The target is 2-iminobutanoate/2-iminopropanoate deaminase from leotiomyceta.

Target sequence: MASKKEAVSTKKAPAPLPQFSQAVKYNGMVYCSGNIGLNPEAMRLVEGGPTAEARQAISNLKAILNEAGTDLANVVKMNIFITTMDDFGAINEAYDEFFNSVEPKPVRERVLPSVGACES

Starting minibinder sequence: SLRPFLARLDEDGDPVLRLLPNYIYIQMVAAADPDADPDDIPEDPPDDPRAIGVPEDATDEEAEAAVRAELAKYSKAQLRERFGDGELALPVN

Modelled complex:
């Protein structure tokens, strides 16, 4: 049988527009779309700063993975896009809350987007 | 370059967009089966399933226009049903 993408959807994570998926399952893997620290019930960015945002983002992704039949223990790679390195410690705090007991640790890539601001 | 917009609806049902000046955006790839063979780990993920596509050199104004064009595909009632009084993240890549 040919491999085929399967959409993943849960109300426990922020809803996308109807044309988009929270994740797709393909070739034995789950590819989650990126998440920010949006509370899925309130549909609002959480307060409390970057650790709270990172915590919520990872929690959203955990809910999506659970719907797909897997969990954070099976994460092989994380891409972390940030606007400032000042947030890196806060992200690691949130990450450690979820991944402290997970082995092996996922591969992590940290991506700083290009600076395109006129005022820099 | 990834740019997350947040969208909400005003009283009239018209989109109000803001580009997050600071953000944390996390993607994950996981094995679908806890017994998955680690030698089968893929090299690259597919396209981000939640990102609106724009040219690499798009300005913030062009990226915002792409978000508005995507939202324009839906009636005001459809947007209100999805958004309610909250915000929706609309990443542009």
């Amino acid at each position: 049988m040919a491999s085929k993408k399967e959409a993943v959807s849960t109300k426990k994570a922020p809803a996308p527009l109807p044309q988009f998926s929270q994740a797709v399952k393909y070739n034995g893997m789950v590819y989650c779309s990126g998440n920010i620290g949006l509370n899925p019930e309130a549909m609002r960015l959480v307060e409390g700063g970057p650790t709270a945002e990172a915590r919520q983002a990872i929690s959203n992704l955990k809910a999506i993975l659970n719907e797909a039949g897997t969990d954070l223990a099976n994460v092989v790679k994380m891409n972390i896009f940030i606007t400032t390195m000042d947030d890196f410690g806060a992200i690691n705090e949130a990450y450690d809350e979820f991944f402290n007991s997970v082995e092996p640790k996922p591969v992590r890539e940290r991506v700083l987007p290009s600076v395109g601001a006129c005022e820099s | 370059s990834l740019r997350p917009f947040l969208a909400r609806l005003d009283e009239d049902g018209d989109p109000v967009l803001r580009l997050l000046p600071n953000y944390i955006y996390i993607q994950m790839v996981a094995a679908a089966d806890p017994d998955a063979d680690p030698d089968d780990i893929p090299e690259d993920p597919p396209d981000d399933p939640r990102a609106i596509g724009v040219p690499e050199d798009a300005t913030d104004e062009e990226a915002e226009a792409a978000v508005r064009a995507e939202l324009a595909k839906y009636s005001k009632a459809q947007l209100r049903e999805r958004f309610g009084d909250g915000e929706l993240a609309l990443p542009v890549n």

All structures and effects described here come from computational prediction, and none was measured.

## Step 1: L20M + Y23F + M28F

The combination L20M + Y23F + M28F was predicted to be tolerated, with no clear gain. Binder M28, on the third strand, sat among the target's hydrophobic I58, L61, L72, V75, M78 and F99. Phenylalanine kept these neighbors and added target C32, suggesting that the pocket has room for a ring. F23 lay against target F81, T83 and P113 as the tyrosine had, though with less backbone hydrogen bonding, and M20 firmed up a marginal contact with target I36. The starting design remained the template.

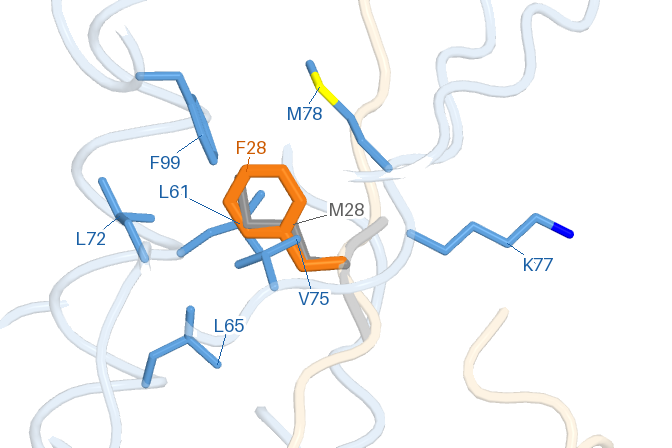
M28F near target L61, L72, V75, M78 and F99, with the old side chain in gray, the new one in orange and target residues in blue. In every panel, a dashed line is a polar contact in that particular model; a bond that most other predictions lack is treated as absent in the text.

## Step 2: L6I + D48H

L6I + D48H made no appreciable difference to predicted binding. Binder position 6, on the first strand, only grazed target I36 with either side chain. In a binder loop, D48 had rested against target S33, whereas histidine merely brushed target Y31. The contact with S33 therefore seemed dispensable. Neither mutation was kept.

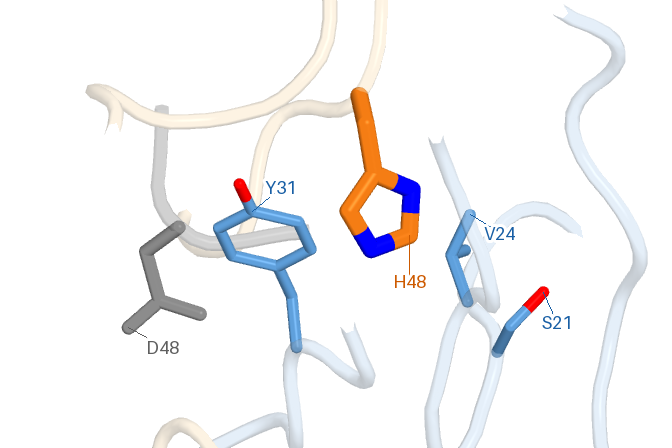
D48H near target S21, V24 and Y31, with the old binder superimposed on the new pose.

## Step 3: A32K

A32K was predicted to be tolerated. Binder A32, just past the third strand, touched target G28 and M29 and formed a backbone hydrogen bond with G28. Lysine preserved that bond and reached target K25 and V30, but brought its positive charge close to that of K25. Repulsion may have offset the added contact, and the template was unchanged.

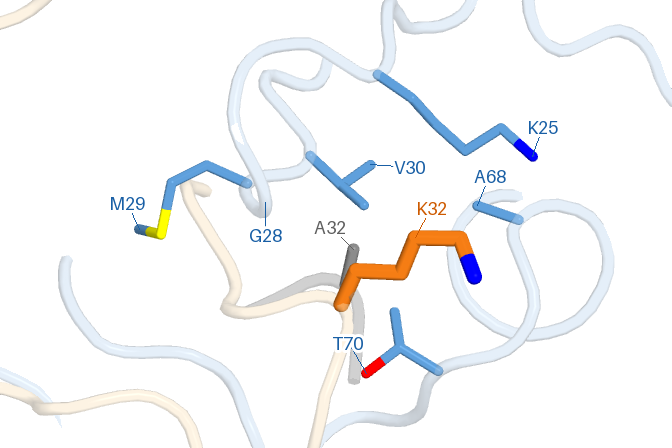
A32K beside target K25, G28, M29 and V30.

## Step 4: F83I

With F83I, the binder was predicted to bind more tightly. This position, in its second helix, hardly met the target: phenylalanine skimmed target L17, and isoleucine skimmed target M43. Such faint contacts do not explain the gain. The F83I variant became the template.

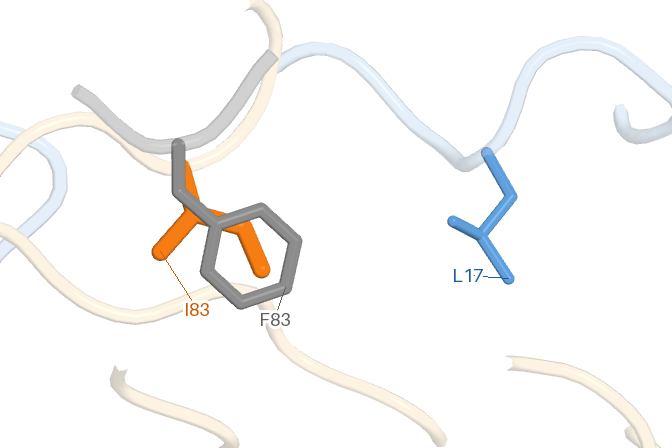
F83I shown with target L17.

## Step 5: R50N

R50N had an essentially neutral predicted effect. The binder's loop arginine had lain against target P16, F20 and S33. The shorter asparagine no longer reached P16, but kept the other contacts and hydrogen-bonded to S33 and the backbone of target S21. A compact polar side chain apparently served as well as a long charged one. The template retained arginine.

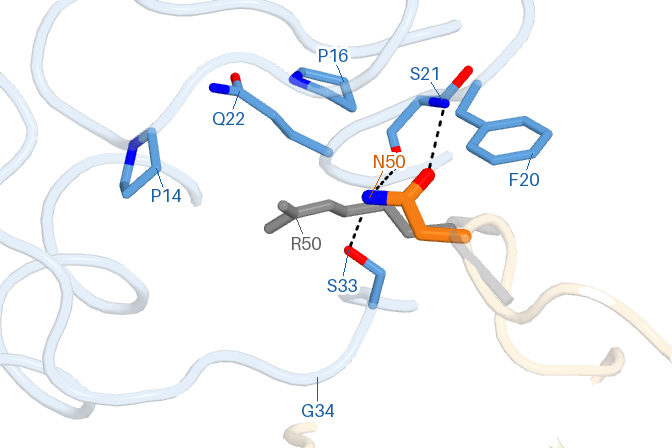
R50N among target P16, F20, S21 and S33.

## Step 6: L90E

L90E was predicted to destabilize the complex. Binder L90, on the fourth strand, had nestled against target L17, while glutamate made only glancing contact with L17 and F20. Binder I52 also lost its contact with F20. The likely cause was a charged group replacing a hydrophobic partner for these nonpolar side chains. The mutation was discarded.

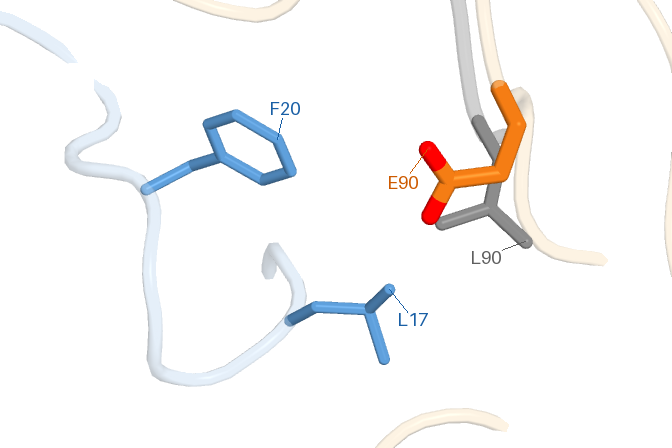
L90E next to target L17 and F20.

## Step 7: A32V

Predicted binding stayed about level with A32V. Valine maintained the backbone hydrogen bond to target G28 and exchanged alanine's contacts with G28 and M29 for target K25 and V30. It lacked the charge of the earlier lysine, yet offered no clear benefit either, so the template kept alanine.

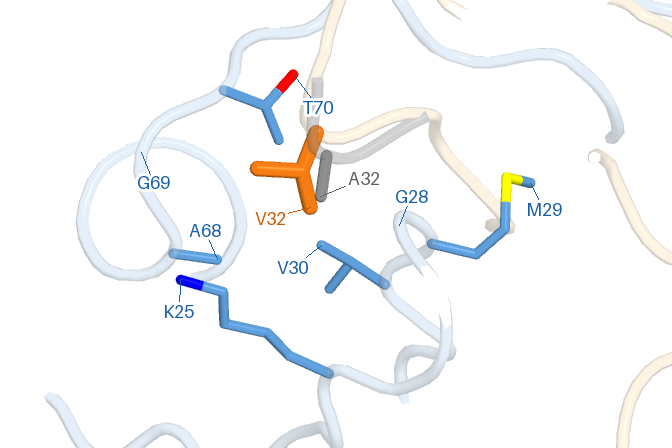
A32V beside target K25, G28, M29 and V30.

## Step 8: L6M + Y74W

The L6M + Y74W variant was predicted to bind more weakly. Binder Y74 had spanned L17, P18 and Q19 in a target loop, and the bulkier tryptophan lost L17. Methionine at binder position 6 traded target L45 for I36, while binder R50 lost a contact with target P16 and a hydrogen bond to S33. A poorer fit around the L17 loop is plausible, although the two mutations were not separated. Both were dropped.

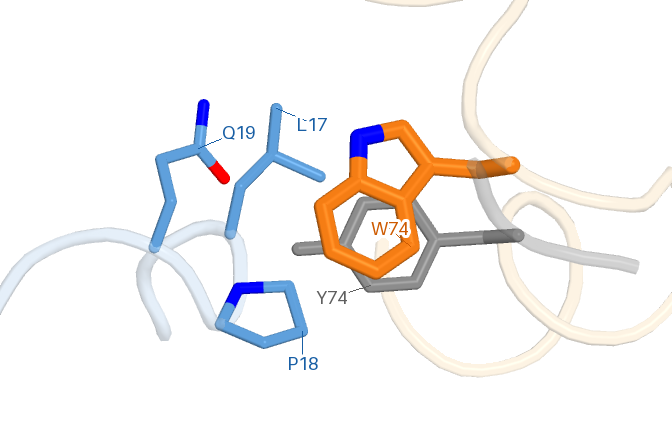
Y74W against target L17, P18 and Q19.

## Step 9: V29L + D85R

V29L + D85R was predicted to be tolerated. On the binder's third strand, leucine retained valine's contacts with target Y31 and V76 and its backbone bonds to V76 and K77, and also reached target M29. Binder position 85 bonded to target R44 through its own backbone, which may be why the bond survived a charge reversal. With no net gain, the template stayed the same.

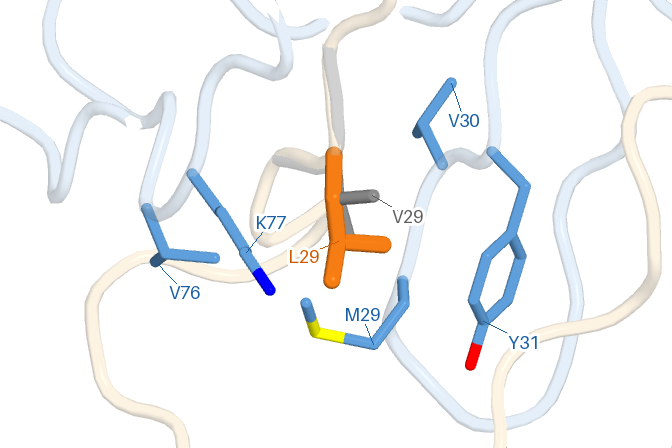
V29L among target M29, Y31, V76 and K77.

## Step 10: P21E + A32V

Together, P21E + A32V were predicted to stabilize the complex. Binder V32 now touched target T70 as well as K25 and V30, and the adjacent binder D33 gained a backbone hydrogen bond with target G28. Loop position 21 of the binder only brushed target T83, before and after. Since A32V alone had been neutral, the gain appeared to need P21E, by itself or with valine, though its contacts do not show why. Both mutations entered the template.

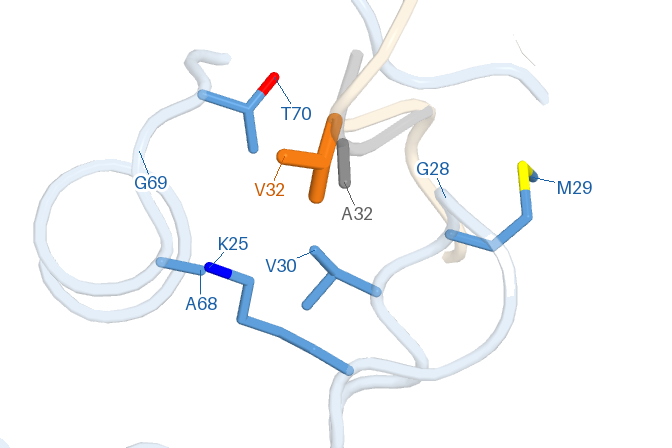
A32V with target K25, G28, V30 and T70.

## Step 11: N22Y + E70D + K73R

N22Y + E70D + K73R was predicted to be strongly damaging. Binder N22 had hydrogen-bonded to target T83, but tyrosine bonded to target D87 instead, and the neighboring binder Y23 lost target P113. In the binder's first helix, shortening E70 to aspartate removed its contact with target F20, and R73 lacked even lysine's faint touch on target Q19. Either region could have been responsible, and none of the mutations was kept.

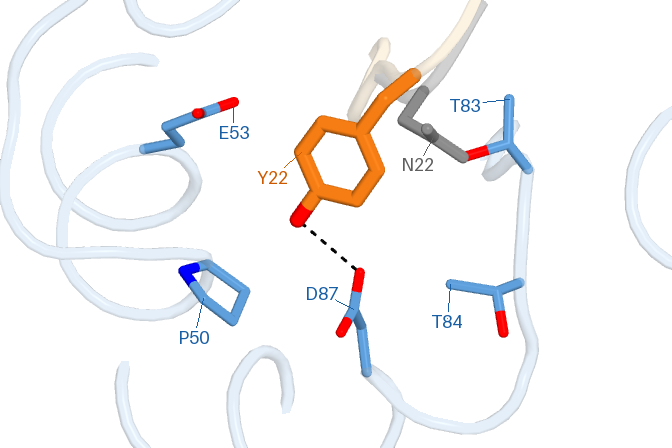
N22Y near target T83, T84 and D87.

## Step 12: Y23K + V32I + R50T

Much weaker binding was predicted for Y23K + V32I + R50T. Lysine gave up all of binder Y23's interactions with target F81, T83 and P113 and touched target L45 instead. I32 stayed against target K25 and V30, although binder D33 lost its bond to G28, and T50 hydrogen-bonded to target S33. Positions 32 and 50 had accepted other substitutions, making the lost aromatic ring the likeliest cause, though it was not isolated. The template was retained.

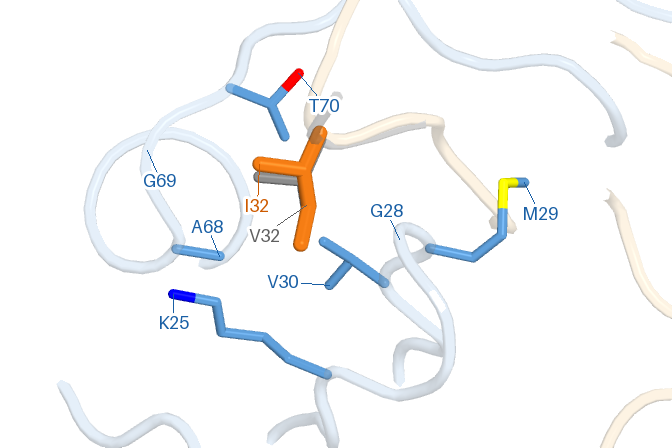
V32I beside target K25, G28, M29 and V30.

## Step 13: R50N

On the updated template, R50N was again predicted to be neutral. Arginine had touched target P16 and S33 and bonded to the backbone of G34. Asparagine touched target F20 and bonded to S33 and the backbone of S21. This looked like an even exchange of polar interactions, and it was not adopted.

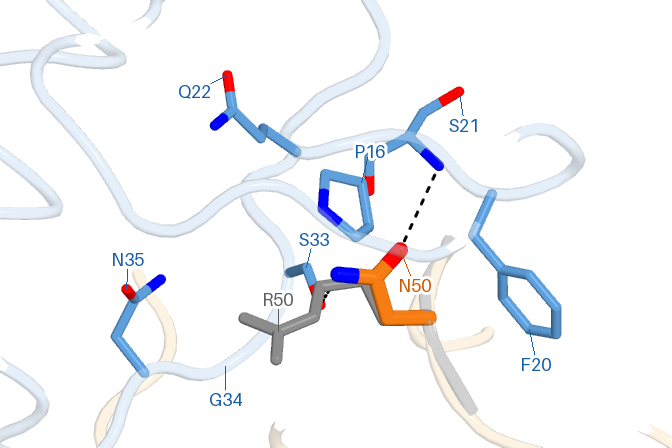
R50N among target P16, F20, S21, S33 and G34.

## Step 14: L2E + Y25F

L2E + Y25F was predicted to be damaging. Binder L2 had leaned on target F81, whereas glutamate left that ring and only skimmed P113. On the binder's third strand, F25 reproduced tyrosine's contacts with target G34, I36 and F81. The contacts thus pointed to the loss of a nonpolar partner for F81, but a cost from removing the hydroxyl could not be excluded. The pair was rejected.

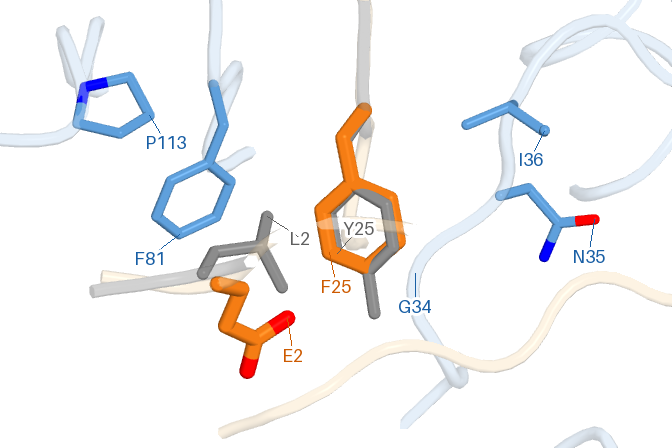
Y25F + L2E around target G34, I36, F81 and P113.

## Step 15: Y25F + L88A

Y25F + L88A was predicted to destabilize the complex severely. Binder F25 again kept tyrosine's contacts. On the fourth strand, binder L88 had covered target P16 and L17, which alanine was too short to reach. That loss offers a ready explanation, but both variants containing Y25F fared poorly, so it may have contributed. The template did not change.

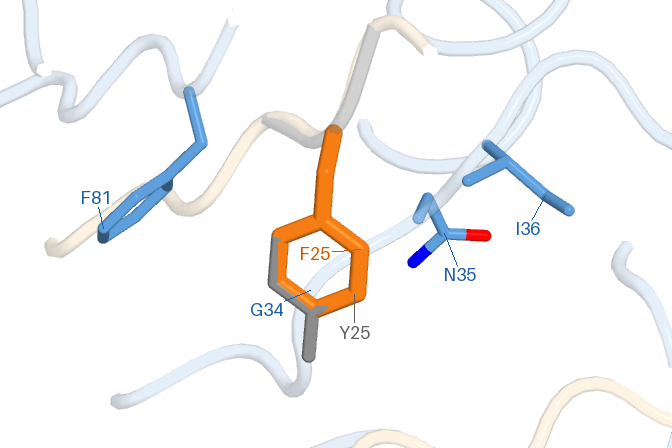
Y25F against target G34, I36 and F81.

## Step 16: P4V + A31I + R50N

P4V + A31I + R50N was predicted to be advantageous. Binder P4, on the first strand, had made no lasting target contact, while valine reached target I36. At the end of the third strand, I31 preserved alanine's backbone bonds to target T70 and N74 and added contacts with M29 and V76. N50 again met target F20 and bonded to the backbone of S21. As R50N alone had been neutral, the added hydrophobic contact at position 4, 31 or both probably supplied the gain. All three mutations joined the template.

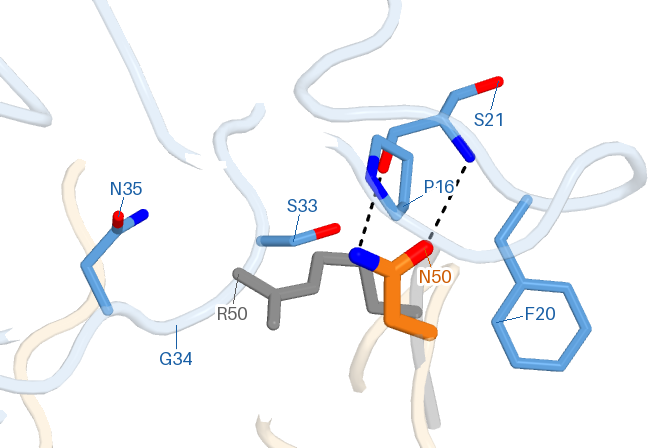
R50N near target F20, S21 and S33.

## Step 17: N22G + Y23F + G86E

The N22G + Y23F + G86E variant was predicted to bind far more weakly. Glycine removed binder N22's hydrogen bond to target T83, and binder F23 kept T83 and P113 but lost F81. Binder E86 gained a salt bridge with target R44 and contacts with A42 and M43, which did not rescue the variant. Y23F had been tolerated in step 1, so suspicion falls more on removing N22's side chain or on altering loop flexibility by adding one glycine and replacing another. These mutations were discarded.

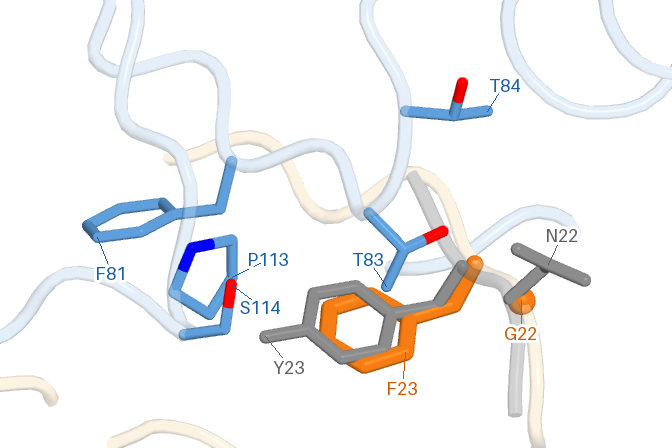
Y23F + N22G near target F81, T83 and P113.

## What the predictions favor

The best design was the template from step 16, carrying P4V + P21E + A31I + A32V + R50N + F83I. It was predicted to bind much more tightly than the starting design, with a confidently modelled interface.

Final sequence: SLRVFLARLDEDGDPVLRLLENYIYIQMVAIVDPDADPDDIPEDPPDDPNAIGVPEDATDEEAEAAVRAELAKYSKAQLRERIGDGELALPVN

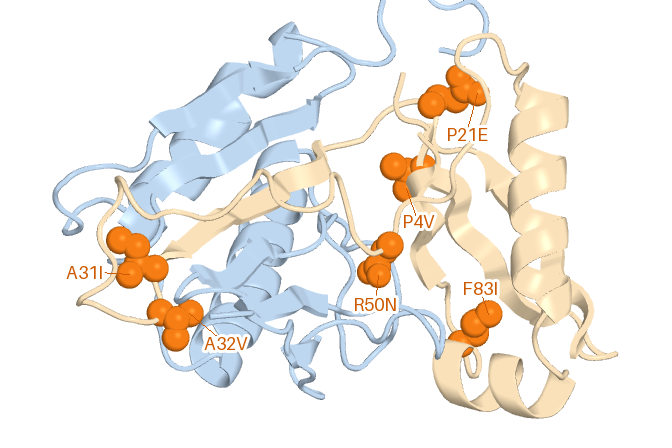
The whole final complex, with the target in pale blue, the binder in pale orange and side chains that differ from the start as orange spheres.

The modelled interface centers on binder residues 24 to 31, a strand whose backbone pairs with target strands on both sides. Binder I24, I26 and M28 supply hydrophobic side chains toward the target's helices, with some room for larger residues at 28 and 29. The predictions favor branched nonpolar residues at 4 and 31, at least together, along with isoleucine at 83 and the pairing of E21 with V32.

Around target F81 and T83, they favor keeping a leucine at binder position 2, the hydrogen-bonding N22, an aromatic ring at 23 and tyrosine at 25, though this evidence comes from combined mutations. The target's loop from P16 to F20 appears to want close nonpolar contact from binder Y74, L88 and L90. Binder positions 32 and 50 are more permissive, with arginine or asparagine serving at 50.

The predictions argue against placing charges on the hydrophobic patches at target L17 and F81, shrinking the leucines that cover L17, or giving up established contacts for a new peripheral salt bridge.